Scientist: An exposed isoleucine, on a loop with acidic residues nearby, marks this site on a DUF4314 domain-containing protein from Spirochaetota.

The target is: MDYECDSTLAELKKRFPAGALVELVKMEDGDSPPMGAKGEVLHVDALGTVHVLWETGSTLGIIPSVDEIRLVSEAQGGGNG

The starting 85-residue minibinder is: SIEEMKNAIFMETKLAFALLNRKVQAMDNASPEEIREIMEKLREMQEALIVLKEIVKDPEKQKELTEYMQSLAKLFLEKAEKLLQ

The two are predicted to dock like this:
Amino acid sequence: MDYECDSTLAELKKRFPAGALVELVKMEDGDSPPMGAKGEVLHVDALGTVHVLWETGSTLGIIPSVDEIRLVSEAQGGGNG
Amino acid sequence: SIEEMKNAIFMETKLAFALLNRKVQAMDNASPEEIREIMEKLREMQEALIVLKEIVKDPEKQKELTEYMQSLAKLFLEKAEKLLQ
Repeated sequence: MDYECDSTLAELKKRFPAGALVELVKMEDGDSPPMGAKGEVLHVDALGTVHVLWETGSTLGIIPSVDEIRLVSEAQGGGNG
Repeated sequence: SIEEMKNAIFMETKLAFALLNRKVQAMDNASPEEIREIMEKLREMQEALIVLKEIVKDPEKQKELTEYMQSLAKLFLEKAEKLLQ
């Protein structure tokens, strides 16, 4: 179980792989997308920032220690399985 | 412990770099004054990195922060140049 003071880079990359669909839950930044905005994860960088292409066109990154996102279902995809 | 304090300082510095990078990422329509403010923050972070390297002596952690700072400064200059054309 994580302590809340850090998540390892490996855990972040596993939780938020490129292509994952996320929803913005919390970000206190004047440039943030609206709360509830959807986005697609681009990558997690060496400092643990989760870079997202938001539906608004923004690519503003998520800093997990101060922001919050959640995974949404991956998709509409779906073939039959 | 001293090692826990050093790790805390390292993590706080990483957070500061990430927050500044977020401001640079949002610079697509920045005014000249906003560009100056971000440049001042970059200077402050460069000075903080010098101090941090004396505290965190792990070469891999030092290299990681240095490369991130360099990438951040490069991104800032590229965006600032385009905005001031």

How do they meet?

Colleague: Mainly through the binder's first helix, which lies across the target's Ile63 and Leu47. All structures and binding outcomes here come from computation, not measurement. Each design is compared with the baseline, the best so far.

Scientist: Hypothetically, would Lys14Ile with Leu19Val, both in that helix, make binding worse or better?

Colleague: Worse, by prediction. Lys14 originally rests against the target's Leu47, and Leu19 against its Ile63. The mutant cannot be placed reliably, and neither mutation can be singled out.

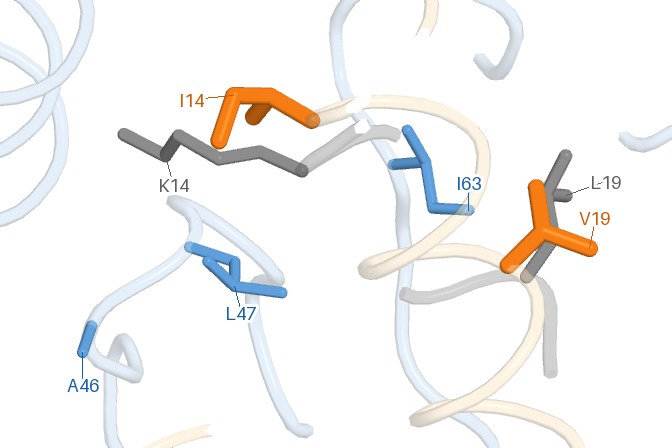
Leu19Val and Lys14Ile are shown with old side chains gray, new ones orange, and target Ala46, Leu47 and Ile63 blue. These views use one predicted model apiece and draw its polar contacts as dashes; the text goes by what most predictions agree on, which may be fewer bonds.

Scientist: Does a design with Gln25Leu in helix 1 and Glu64Tyr in helix 3 bind more tightly than the baseline?

Colleague: No, far less tightly in the model, with no dependable pose. Leucine cannot make Gln25's hydrogen bonds to the target's His51 and Gly61 backbone. That may matter more than replacing Glu64, which only grazes target Ala46, but the mutations come together.

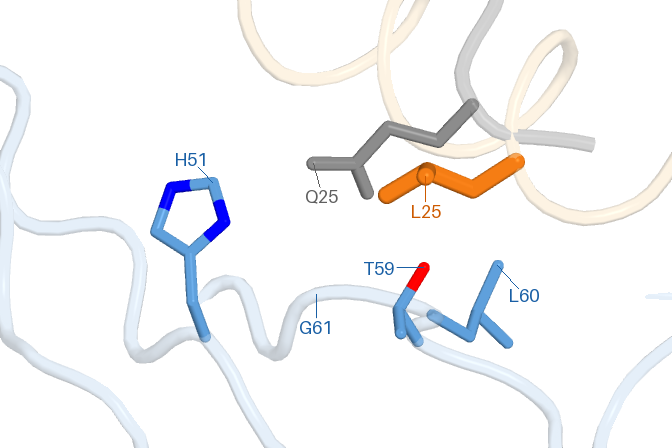
Gln25Leu appears beside target His51, Thr59, Leu60 and Gly61.

Scientist: Suppose Leu19Lys were present. Would this become a poorer binder?

Colleague: No, it is predicted to be about as good, so the baseline stays. Lysine still contacts target Ile63. The binder shifts: its Lys23 gains salt bridges to target Asp29 and Asp31, and its Asn21 meets target Leu47, while its Lys14, Phe17 and Ala26 lose contacts. These may cancel out.

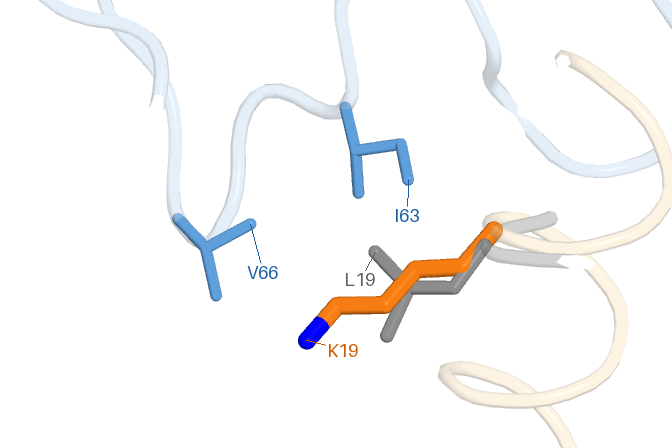
Leu19Lys is shown with target Ile63 and Val66.

Scientist: How would you categorise Ala18Leu with Leu19Lys: affinity-enhancing, reducing or neutral?

Colleague: Affinity-enhancing, as computed, and both enter the baseline. Ala18 touches only target Ile63, whereas Leu18 spans target Leu47 and Ile63. The pose shifts, Lys19 keeps leucine's contact, and the binder's Lys23 again gains its salt bridges. Since Leu19Lys alone is neutral, Leu18 seems decisive here, probably by filling hydrophobic space.

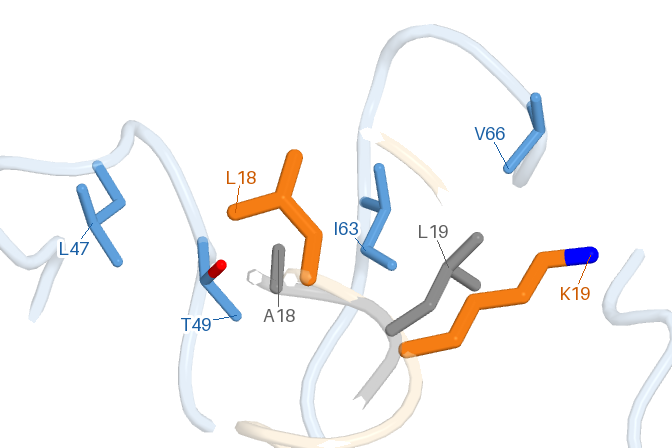
Ala18Leu and Leu19Lys appear with target Leu47, Thr49, Ile63 and Val66.

Scientist: Does Asn21Arg, a helical turn along, improve complementarity?

Colleague: Yes, predicted binding improves, and it is kept. Asn21 only brushes the target's Asp45 and Leu47. The longer, positive arginine forms a salt bridge with the first and lies against the second, apparently suiting both. The binder's Gln25 also gains a hydrogen bond to that aspartate.

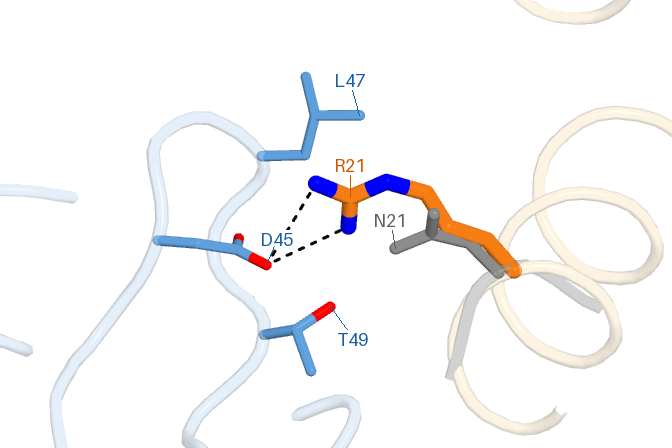
Asn21Arg is shown with target Asp45, Leu47 and Thr49.

Scientist: What's the binding outcome of Lys19Tyr?

Colleague: A predicted reduction. In this baseline, Lys19 pairs with target Glu28. Tyrosine keeps contact with target Ile63 and adds Val66, but gives up that salt bridge. The pose shifts, and the binder's Arg21 and Arg22 lose some contacts, which the added packing seemingly cannot repay.

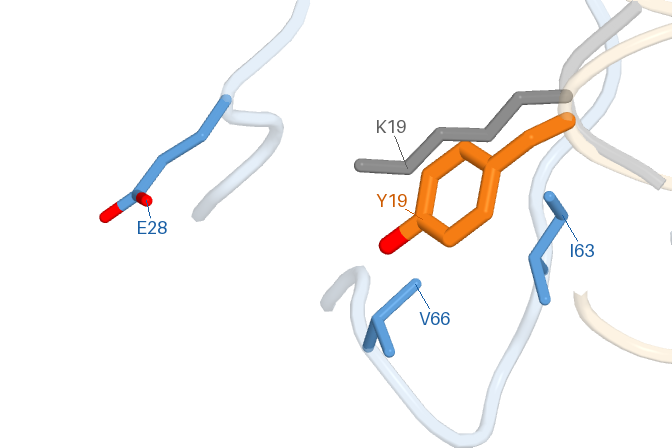
Lys19Tyr appears with target Glu28, Ile63 and Val66.

Scientist: Would Leu18Lys with Lys23His make binding worse or better?

Colleague: Far worse, the model says, and no reliable pose emerges. Plausibly, a charge fits badly between the target's Leu47 and Ile63, while mostly neutral histidine poorly replaces lysine's salt bridges to its Asp29 and Asp31.

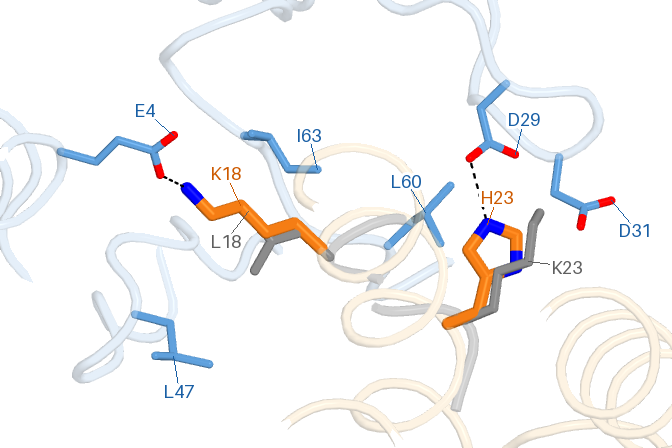
Lys23His and Leu18Lys are shown with target Asp29, Asp31, Leu47 and Ile63.

Scientist: With Thr13Ile in helix 1 and Glu37Lys in helix 2, does the design bind more tightly?

Colleague: Yes, more tightly by prediction, and both carry forward. Neither position holds a steady target contact before or after, so contacts don't explain it. Added positive charge might suit this acidic target.

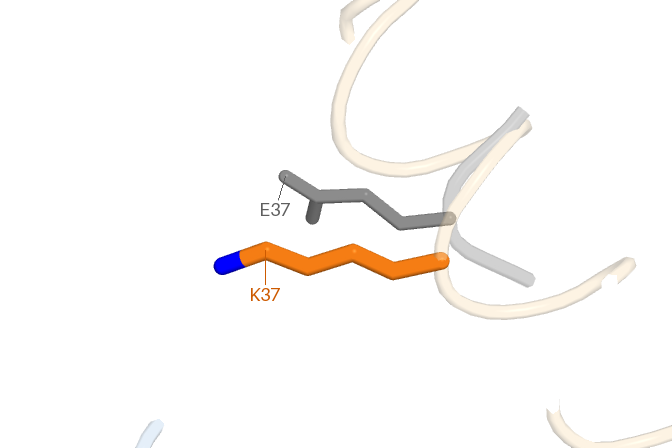
Glu37Lys is shown with no target residue close enough to draw.

Scientist: Suppose Arg22Glu in helix 1 and Tyr68Phe in helix 3 were present. Would the binder be poorer?

Colleague: Yes, a far poorer one is expected, with no trustworthy pose. Arg22 nestles against the target's Met27, Leu60 and Ile63, hydrogen-bonds to its Glu28 and Gly61 backbone, and forms salt bridges with its Asp29 and Asp67. Those aspartates would probably repel glutamate. Tyr68 touches target Leu47, and its share in the loss is unknown.

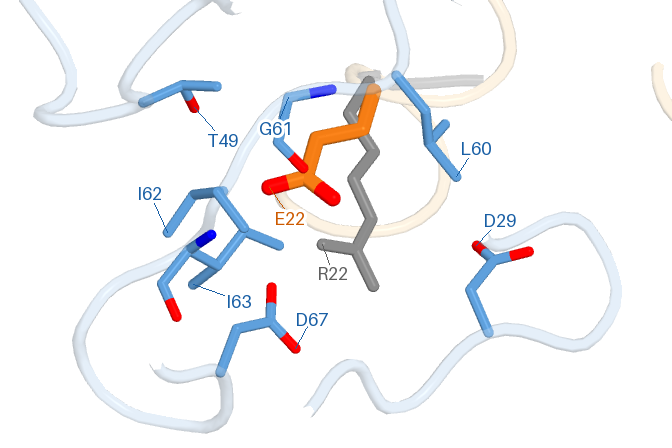
Arg22Glu, laid onto the earlier design's pose, appears with target Asp29, Leu60, Gly61, Ile63 and Asp67.

Scientist: Is Phe17Leu, in helix 1, affinity-enhancing, reducing or neutral?

Colleague: Strongly affinity-reducing, as modelled. Phe17 only skims target Leu47, and leucine makes no lasting contact, which hardly explains so large a loss. The ring may support the binder's own packing.

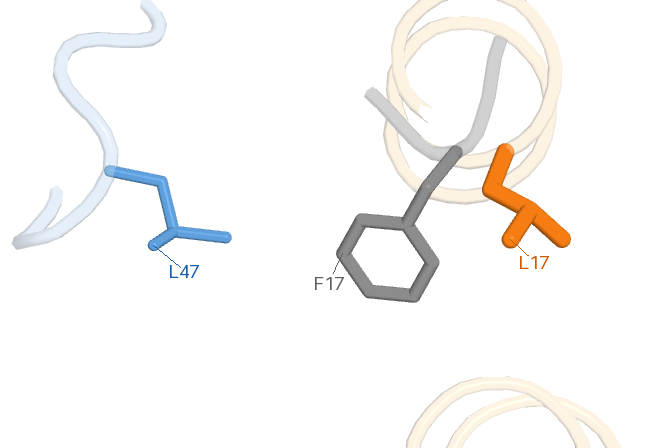
Phe17Leu is shown with target Leu47.

Scientist: Do Leu15Val and Gln25Ser, in the same helix, improve complementarity?

Colleague: No, predicted binding worsens. Valine retains leucine's contact with target Val66. Gln25 hydrogen-bonds to target Asp45 and leans on His51, whereas serine scarcely reaches target His51 and Thr59. Lost reach is a likely cause, though valine may contribute.

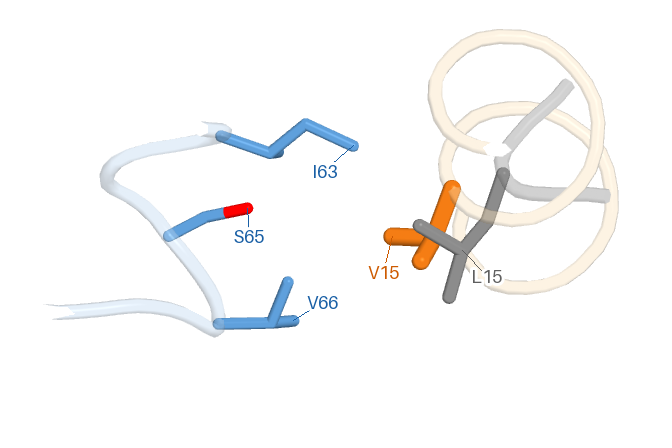
Leu15Val appears with target Ile63, Ser65 and Val66.

Scientist: What's the outcome of Arg22Tyr with Tyr68Lys?

Colleague: A large reduction in computed binding, with the pose left uncertain. Tyrosine cannot reproduce Arg22's salt bridges, and lysine removes the ring beside target Leu47. Either could hurt.

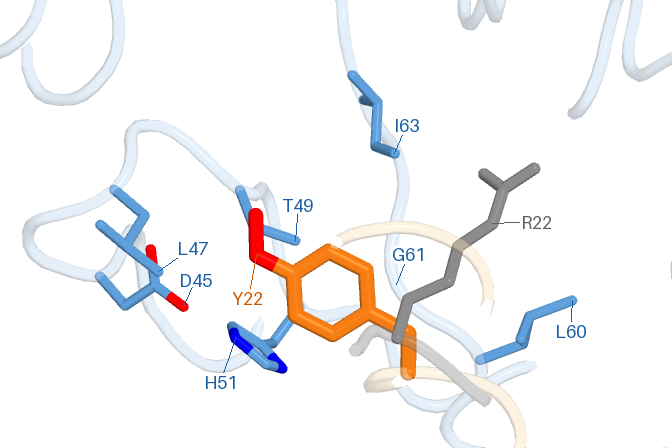
Arg22Tyr is shown with target Leu47, His51, Leu60, Gly61 and Ile63.

Scientist: Hypothetically, would Arg22Lys, with Asp28Gln in a binder loop, be worse or better?

Colleague: Worse, by prediction. Lysine keeps the bonds to target Asp67 and the Gly61 backbone but loses Met27, Glu28 and Asp29, suggesting that charge alone cannot replace arginine's branched tip. The binder's Lys19 salt bridge and Gln25 hydrogen bond also go. Asp28Gln trades a faint touch on target Thr59 for one on Gly57, and its effect isn't isolated.

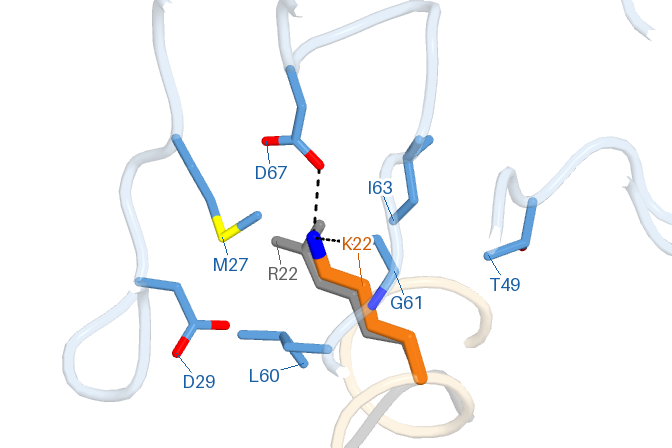
Arg22Lys appears with target Met27, Asp29, Gly61 and Asp67.

Scientist: Does the design with Leu18Trp and Arg21Glu bind more tightly?

Colleague: No, far less tightly as modelled, and its placement is unresolved. Tryptophan may crowd leucine's space between target Leu47 and Ile63, while glutamate would face target Asp45 with a like charge.

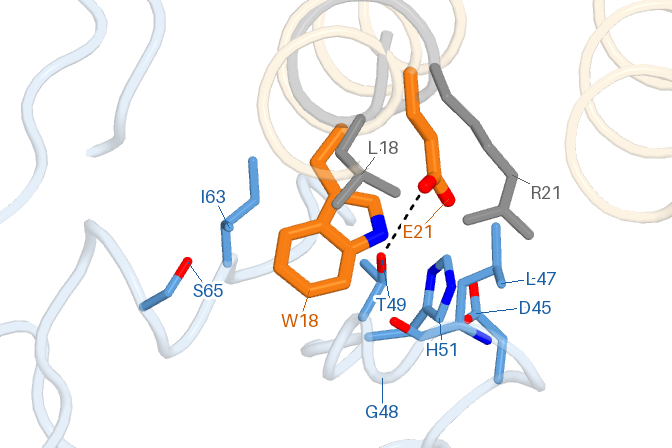
Leu18Trp and Arg21Glu are shown with target Asp45, Leu47 and Ile63.

Scientist: Suppose it carried Lys23His and Gln25Thr. Would it bind more poorly?

Colleague: Yes, that is the prediction. Histidine hydrogen-bonds to target Asp29 and touches Asp31 and Leu60, but lysine's salt bridges disappear. Threonine still meets target His51, without glutamine's bond to Asp45. Either loss could be responsible.

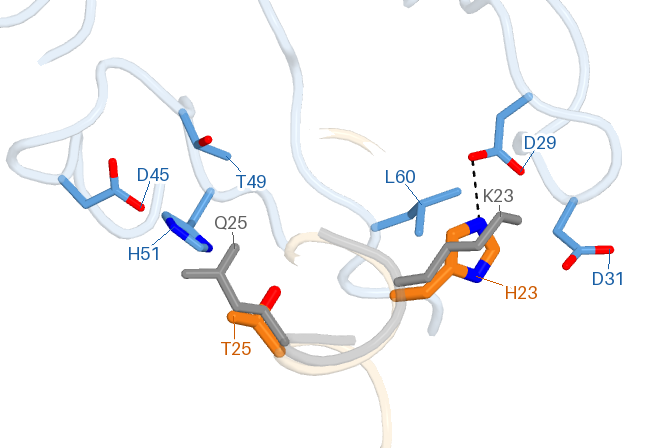
Lys23His and Gln25Thr appear with target Asp29, Asp31, Asp45, His51 and Leu60.

Scientist: How would you categorise Pro59Asn with Glu60Lys, in helix 3?

Colleague: Affinity-enhancing in the model, and both join the baseline. Neither original residue steadily contacts the target, nor does Asn59, but Lys60 forms a salt bridge with target Asp2. That could explain the gain, although the mutations aren't separated.

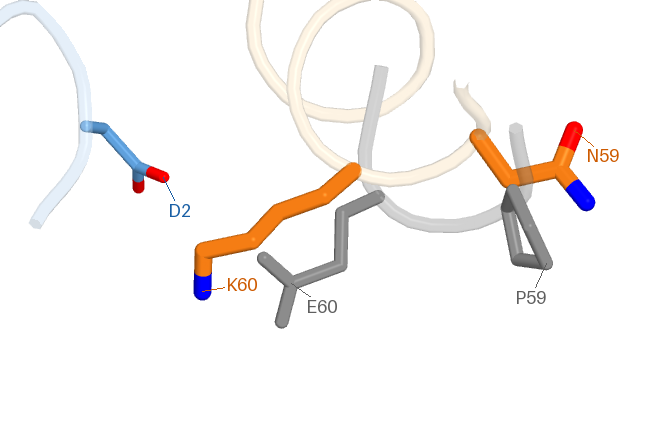
Glu60Lys and Pro59Asn are shown with target Asp2.

Scientist: Does Ala26Tyr, late in helix 1, improve complementarity?

Colleague: No, predicted binding worsens sharply. Tyrosine keeps alanine's contact with target Leu60 and adds hydrogen bonds to target Thr59 and the Leu60 backbone. The binder's Asn7 and Lys14 gain contacts too. However, its Lys19 leaves target Glu28 and Ile63, and its Arg21 leaves target Leu47, so the bulky ring may unseat the helix's middle.

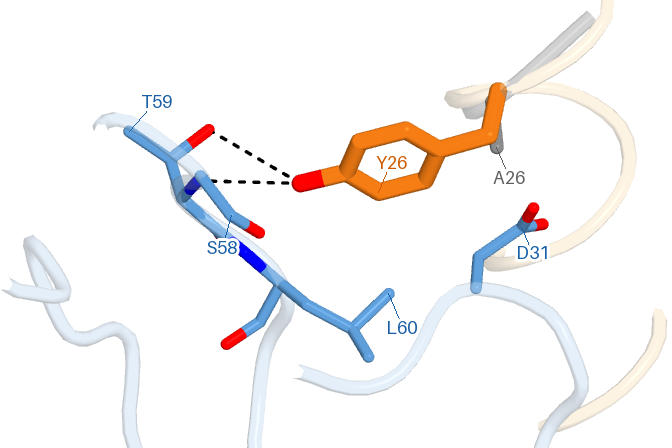
Ala26Tyr, with the old binder laid onto the new pose, appears beside target Asp31, Ser58, Thr59 and Leu60.

Scientist: Which design is best overall?

Colleague: The one combining Thr13Ile, Ala18Leu, Leu19Lys, Asn21Arg, Glu37Lys, Pro59Asn and Glu60Lys. It is predicted to bind far better than the start, with a confidently modelled interface.

Its sequence is: SIEEMKNAIFMEIKLAFLKLRRKVQAMDNASPEEIRKIMEKLREMQEALIVLKEIVKDNKKQKELTEYMQSLAKLFLEKAEKLLQ

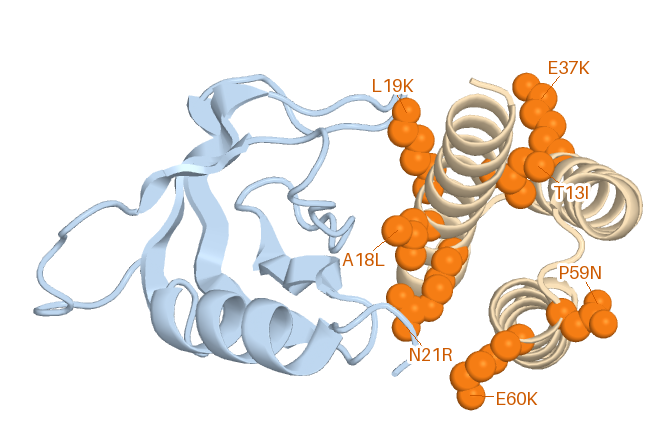
The final complex shows the target pale blue and the binder pale orange, with side chains that differ from the start as orange spheres.

Scientist: So what does this target want from a binder?

Colleague: The predictions favor a hydrophobic center bordered by positive charge. The binder's Leu18 spans target Leu47 and Ile63, with binder Leu15 and Tyr68 covering target Val66 and Leu47. Arg22 ties the binder to target Asp29, Asp67 and nearby backbone. Around it, binder Lys19, Arg21 and Lys60 pair with target Glu28, Asp45 and Asp2 respectively, and binder Lys23 with target Asp29 and Asp31.

They also favor keeping the binder's Phe17, a long polar glutamine at 25 and a small alanine at 26. Avoid tyrosine at 19 or 26, despite the contacts it adds. On the less certain evidence of paired mutations, also avoid replacing Arg22 or Lys23, an acid at 21, and a charged or very bulky side chain at 18.